Client: The target is a response regulator receiver domain-containing protein from Aquisalimonas.

Target sequence: MASDRIEPVSIVVVDDAKFTLEMLRRVLETTGYTDIRIARSAAEALAMLGERQADILLADWLMPEMDGLGLTREVRAQDAGSGHRTSIILLSGKEEAGALTEAYASGVDHFVTKSPDSEALLEAVRVAVDRIGGSPK

Starting nanobody, numbered sequentially: QVQLVESGGGLVQAGGSLRLSCAASGSISSLNGMGWYRQAPGKERELVAAIIRDWGLTYYADSVKGRFTISRDNAKNTVYLQMNSLKPEDTAVYYCAAERKGTGEMYWGQGTQVTVSS

Predicted complex (target, then binder):
Amino acid sequence: MASDRIEPVSIVVVDDAKFTLEMLRRVLETTGYTDIRIARSAAEALAMLGERQADILLADWLMPEMDGLGLTREVRAQDAGSGHRTSIILLSGKEEAGALTEAYASGVDHFVTKSPDSEALLEAVRVAVDRIGGSPK
Amino acid sequence: QVQLVESGGGLVQAGGSLRLSCAASGSISSLNGMGWYRQAPGKERELVAAIIRDWGLTYYADSVKGRFTISRDNAKNTVYLQMNSLKPEDTAVYYCAAERKGTGEMYWGQGTQVTVSS
């Protein structure tokens, strides 16, 4: 047989809100993702990524202590040493041009505006998966 | 501090309905979410439904979609869970929960038993 399987996409989800983490985990699980780790802070997410890399980081932009931009910078520094590039998706209620410019400069790959509809979130994840070669496209 | 008081649990036959209520009091102005968890014997506690302000959404677990409806009466600071078409698998202790944005601090009610007989 050809290769028996492709490693499941590894996703770390970061938000300081427990309800949001539970909601996001279930949305991703229902879509078919099976390797999902949740973190309540940027520090916790960094510890998880240090133990085992992820393909995708879904992070809330506004978090206490270290926000999603700070987390992005730390992950990019860590990635630079290993040749691995984590796909970083920030979840935001803001789309200000100045903030978006800084976020892209920090290494964010995609933004999702928080909304009642999960389609934008799932599309951003699908695009990230396509970039790592998990899709026939 | 936030105090949560649940009511409305009980025994019901399969196919029946119950309405749970959760009244919140105390320092409630900065709460980002309120919702319901349930825990069946021998199982982990699971999120059933929640109202989440910063996403502007109402969340439901797949197992309850179309059967359960969460709603909020802002004047009374009360969240309701209308449970229709109940199944024996819905038997659990239901816990009201609330969450403060920024700290992520969770507040829990004492739980109310829902028992669905076949």

Consultant: Every structure and binding effect discussed here is computed, not measured.

Client: The first trial makes N32->G, G33->R and G104->F in the binder. What happens?

Consultant: N32 and G33 in CDR1 graze target A17 and F19 respectively, while the backbone of G104 in CDR3 hydrogen-bonds to target R40. Predicted binding is greatly reduced, and no reliable pose emerges. Replacing two glycines with bulky residues may crowd the interface, but the three effects cannot be separated.

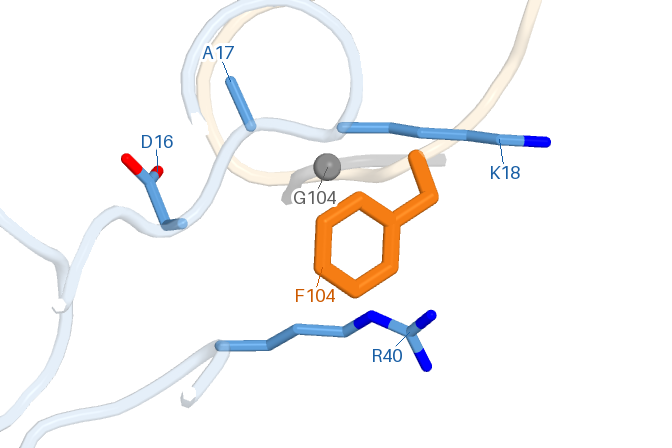
G104->F near target D16, A17, K18 and R40, with the old residue gray, the new one orange and target residues blue. In every panel, a dashed line is a polar contact in that particular model; only those that persist from model to model count as bonds in the text.

Client: What about A50->L, E99->Q and T103->S?

Consultant: Binder A50 rests against target F19, and T103 skims target D16. Binder E99 lies against target A17, K18 and F19, hydrogen-bonding to the backbone of the last two. The modelled interface deteriorates sharply, leaving no trustworthy contacts to read. Crowding at F19 or weaker hydrogen bonds could be responsible.

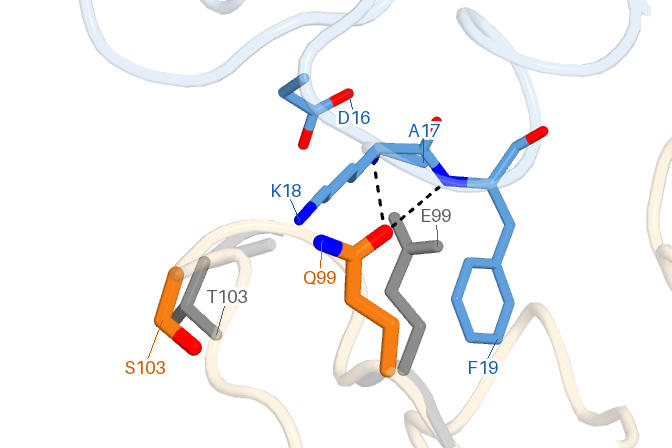
E99->Q and T103->S beside target D16, A17, K18 and F19.

Client: How does W55->Y fare?

Consultant: This CDR2 tryptophan spans target T20, M23, L24, L91 and K114. With tyrosine, predicted binding is reduced. The pose is uncertain, but a smaller ring may cover this largely hydrophobic patch less fully.

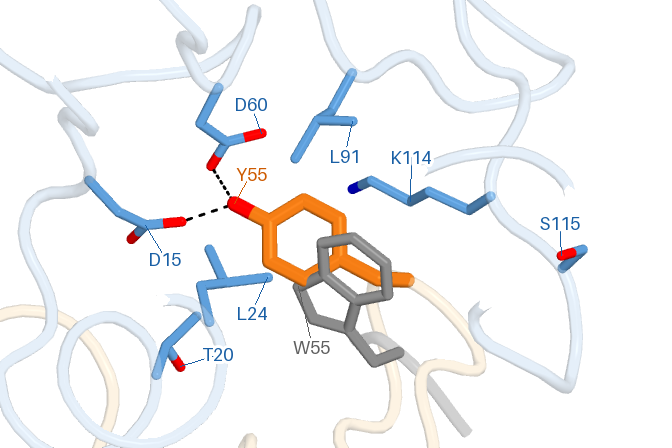
W55->Y with target T20, L24, L91 and K114.

Client: And W55->Q?

Consultant: The same tryptophan contacts are at stake, and the modelled interface deteriorates severely. No dependable pose results. Glutamine is polar and flexible, so it probably cannot stand in for a broad aromatic surface.

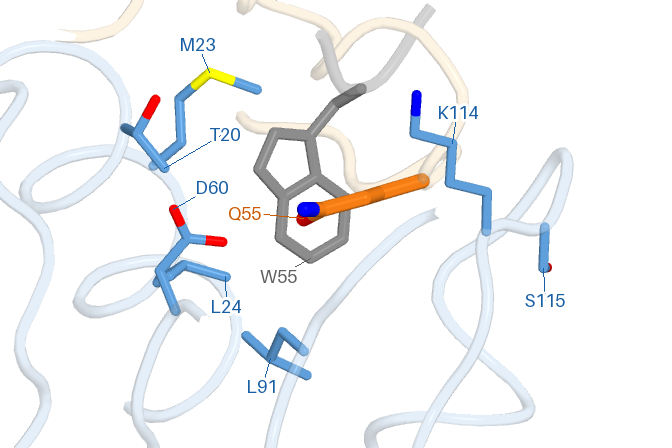
W55->Q with target T20, M23, L24, L91 and K114.

Client: What does I52->W do?

Consultant: I52 in CDR2 is one of several binder side chains surrounding target F19. Predicted binding is much reduced. There is no clear pose to inspect, though an indole may simply be too big for that shared space.

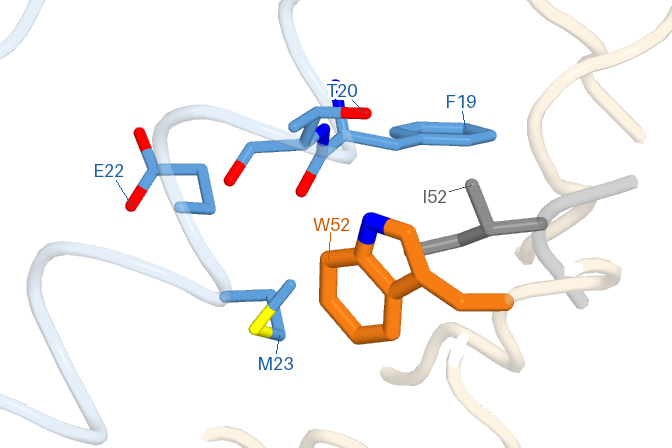
I52->W near target F19, T20, E22 and M23.

Client: What if E99->Q is made alone?

Consultant: The binder's glutamate accepts hydrogen bonds from the backbone of target K18 and F19. The modelled interface deteriorates greatly with this one substitution, and the binder has no reliable placement. Those target residues begin a helix, where exposed backbone NH groups favor a negative charge. Neutral glutamine is probably a poorer partner despite its similar shape.

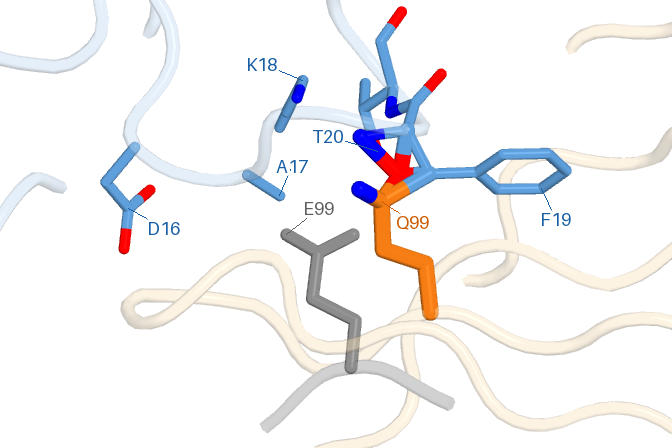
E99->Q beside target A17, K18, F19 and T20.

Client: How about I52->F?

Consultant: This again replaces the isoleucine against target F19, and predicted binding is reduced. The geometry is unresolved, but both substitutions here suggest that a compact aliphatic side chain fits better than a ring.

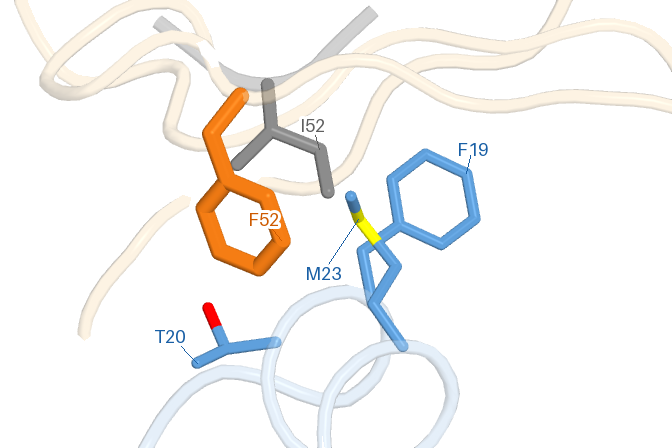
I52->F near target F19, T20 and M23.

Client: What comes of Y59->F?

Consultant: Y59 in CDR2 lies against target M23 and R26. The modelled interface improves, and this variant replaces the starting design as the parent. Phenylalanine keeps both contacts, so they do not explain the gain. Possibly the hydroxyl was partly shielded from water without a good partner.

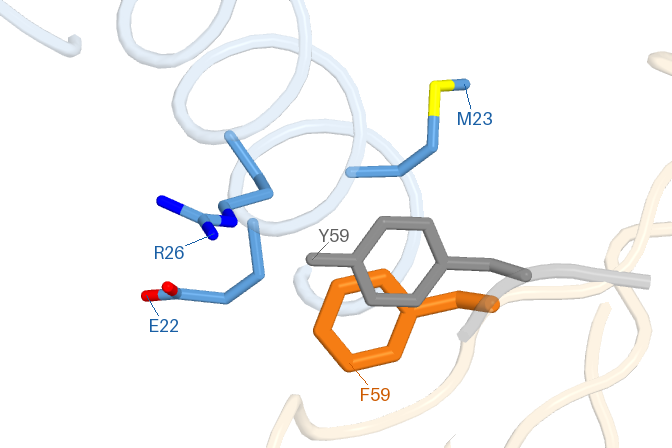
Y59->F beside target E22, M23 and R26.

Client: On that parent, what does D54->A do?

Consultant: Binder D54 touches target K114 and forms a salt bridge with it. Predicted binding is sharply reduced. Alanine scarcely reaches the lysine, so the lost charge pairing probably matters in this version of CDR2.

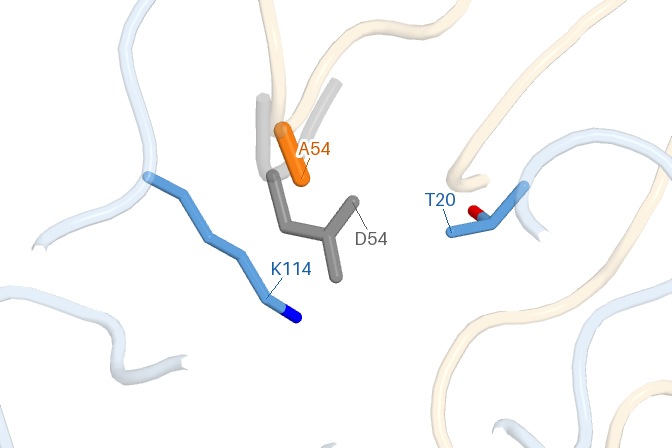
D54->A with target T20 and K114.

Client: And W55->Y, now with F59 in the binder?

Consultant: The tryptophan still covers target T20, M23, L24, L91 and K114. The modelled interface deteriorates badly, with no credible pose. As before, the smaller ring seems insufficient when its loop neighbors stay the same.

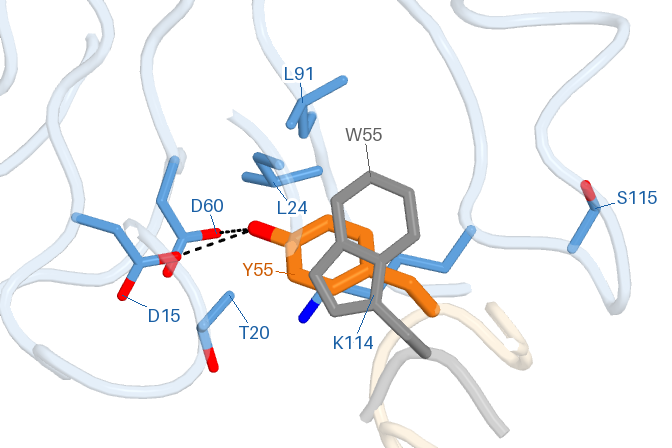
W55->Y among target T20, L24, L91 and K114.

Client: The next trial combines G33->S, F59->L and G102->D. What is the result?

Consultant: Binder G33 brushes target F19, F59 contacts target M23 and R26, and the G102 backbone hydrogen-bonds to target D16. Predicted binding is essentially unchanged, so the parent stays.

The binder shifts: its S33 meets target F19, L59 keeps both partners, and D102 loses the backbone bond and only grazes target R40. Binder N32 gains contact with target A17 and a hydrogen bond to target T20. Binder I52 trades F19 for T20, while binder Y37 and D54 lose their packing against target F19 and K114 respectively. The gains and losses may cancel.

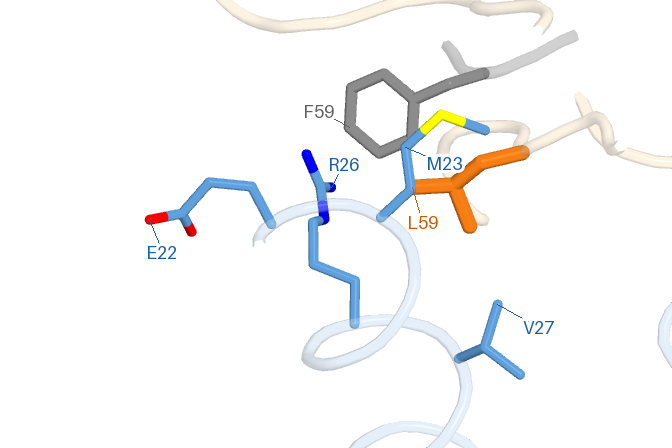
F59->L beside target E22, M23, R26 and V27.

Client: What about E99->W?

Consultant: In the parent, E99 touches target A17 and F19 and bonds to the backbone at the helix start. The modelled interface deteriorates. Tryptophan reaches F19 in a shifted pose but makes neither hydrogen bond. Binder N32, L47 and A50 pick up target F19, R26 and M23 respectively, while binder Y37 and L47 leave F19 and D54 loses its packing against target K114. The new contacts apparently cannot replace the carboxylate.

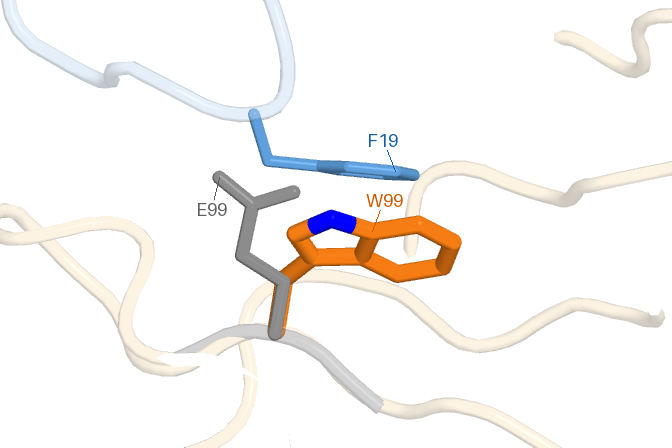
E99->W at target F19, with the old binder laid onto the new pose.

Client: What happens with D54->A, W55->Y and L57->R together?

Consultant: Binder D54 pairs with target K114, W55 covers the patch around target M23 and L91, and L57 touches target M23 and P116. Predicted binding is improved, and all three substitutions enter the parent.

A54 gives up the salt bridge, and Y55 keeps the tryptophan's partners except L91. R57 retains the leucine's contacts and adds hydrogen bonds to target S118 and the P116 backbone. Framework D62 of the binder also meets target R26. Since the first two substitutions each hurt alone, arginine plausibly compensates, its long chain packing while its tip donates hydrogen bonds. It is never tested alone, however, so the gain belongs to the combination.

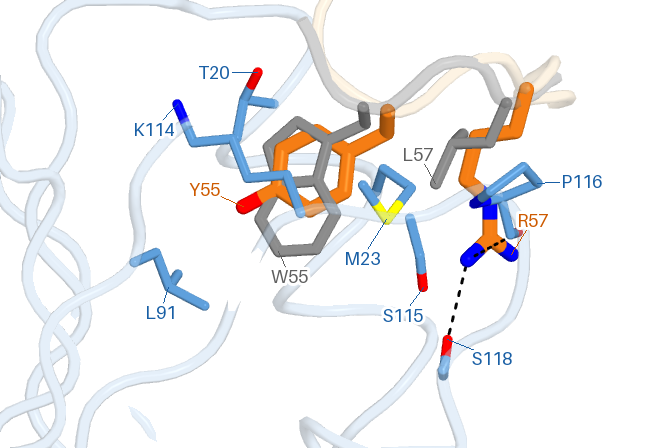
W55->Y and L57->R with target T20, M23, K114, P116 and S118.

Client: How does G102->L fare?

Consultant: In this parent, the CDR3 glycine only skims target D16 and P64. The modelled interface improves, and L102 is carried forward. It nestles against target L62, M63 and P64, and its backbone hydrogen-bonds to D16. Neighboring binder K101 gains contact with target A17 and a hydrogen bond to the L62 backbone. Leucine likely covers an unused hydrophobic surface and steadies the loop.

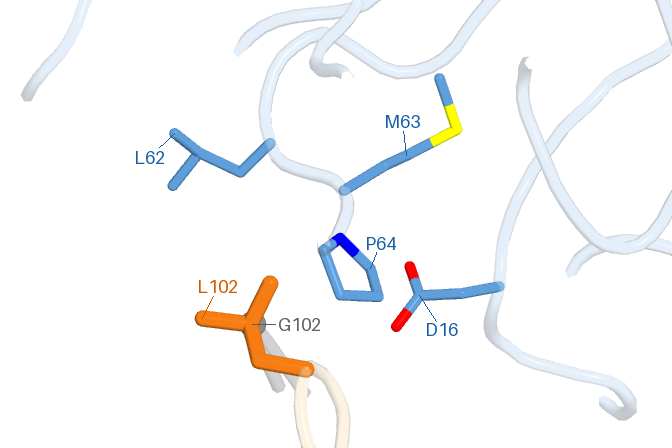
G102->L with target D16, L62, M63 and P64.

Client: And Y55->L?

Consultant: The binder's tyrosine now sits against target T20, M23 and K114. Predicted binding is greatly reduced, and no convincing pose appears. Hydrophobicity alone seems inadequate here, which points to a need for a flat aromatic ring.

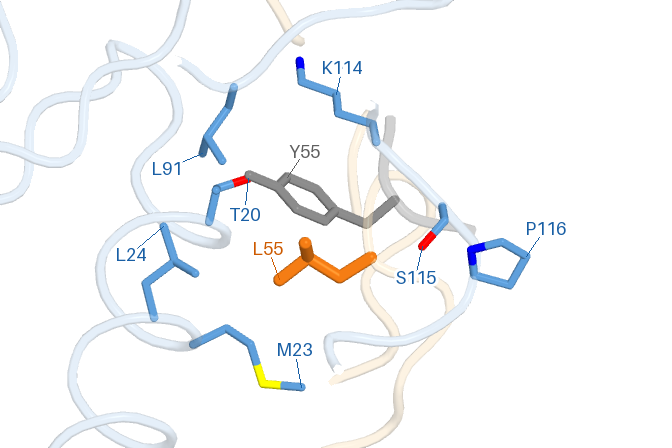
Y55->L near target T20, M23, L24 and K114.

Client: What do G35->L, I51->V and L102->Y do?

Consultant: Binder G35 and I51 make only glancing contact with target F19, while L102 bonds to target D16 and covers the loop from L62 to P64. The modelled interface deteriorates steeply, without a reliable pose. Leucine at 35 might crowd F19, or tyrosine might fit the loop poorly, but neither is isolated.

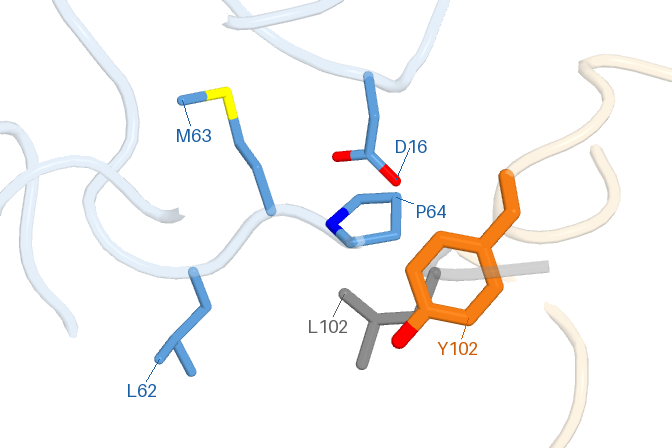
L102->Y with target D16, L62, M63 and P64.

Client: What about F59->A, E99->Q and K101->Y?

Consultant: Binder F59 lies along target E22, M23 and R26, and E99 holds the helix start. Binder K101 forms salt bridges with target D15, D16 and D60, besides its contacts with A17 and L62. Predicted binding is heavily reduced, and the new contacts are uncertain. E99->Q is damaging alone in the starting design, and losing a ring and a positive charge may add to that.

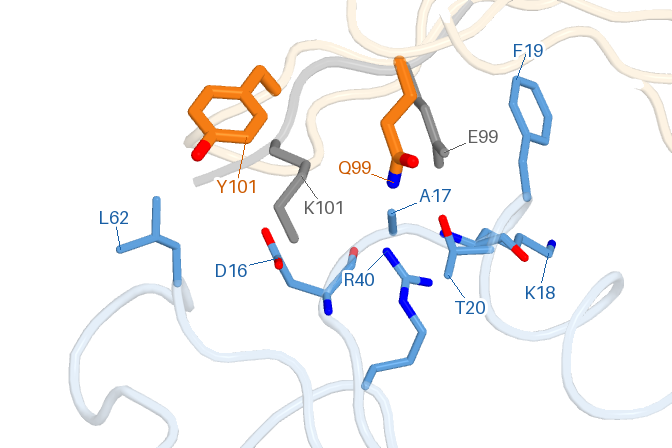
K101->Y and E99->Q near target D16, A17, K18, F19 and L62, with the variant laid onto the earlier design's pose.

Client: What does G56->V do?

Consultant: This CDR2 glycine lightly brushes target P116. The modelled interface deteriorates. Valine makes the same marginal contact, so the contacts offer no explanation. The loop may need a backbone shape that glycine adopts more easily.

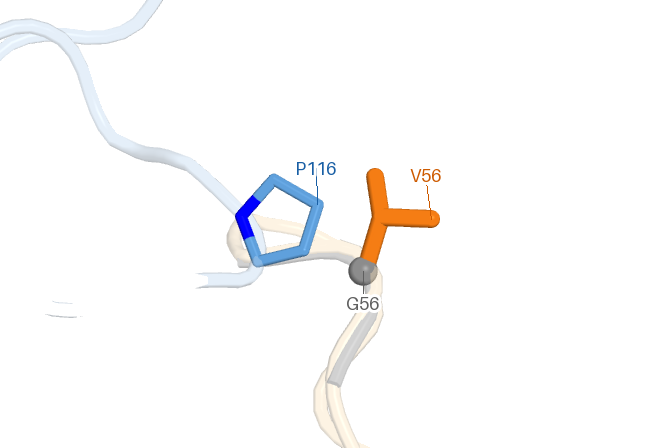
G56->V beside target P116.

Client: Which design is best overall?

Consultant: The one carrying D54->A, W55->Y, L57->R, Y59->F and G102->L. Its predicted binding is greatly improved over the start, and its interface is modelled with confidence.

Final sequence: QVQLVESGGGLVQAGGSLRLSCAASGSISSLNGMGWYRQAPGKERELVAAIIRAYGRTFYADSVKGRFTISRDNAKNTVYLQMNSLKPEDTAVYYCAAERKLTGEMYWGQGTQVTVSS

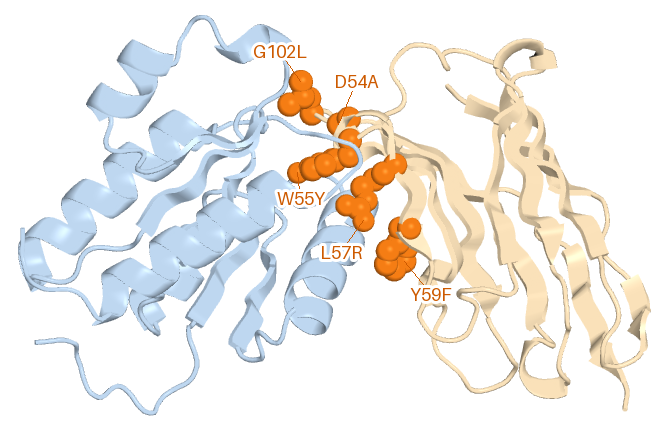
The whole final complex, with the target pale blue, the binder pale orange and side chains that differ from the start as orange spheres.

Client: What does this target want from a binder?

Consultant: The predictions favor a hydrophobic cradle for target F19, built from binder Y37, L47, A50, I52 and M106. In CDR3, they favor glutamate at 99 for the helix start and leucine at 102 for the target loop from L62 to P64. Lysine at 101 complements the target's aspartate cluster, although it is never changed alone.

In CDR2, they favor an aromatic ring at 55, glycine at 56 and a nonpolar side chain such as phenylalanine at 59. Arginine at 57, reaching target S118, is favored as a set with alanine at 54 and tyrosine at 55.

They argue against making either of those last two substitutions alone, putting aromatic bulk at 52, removing the ring at 55 or giving up the carboxylate at 99.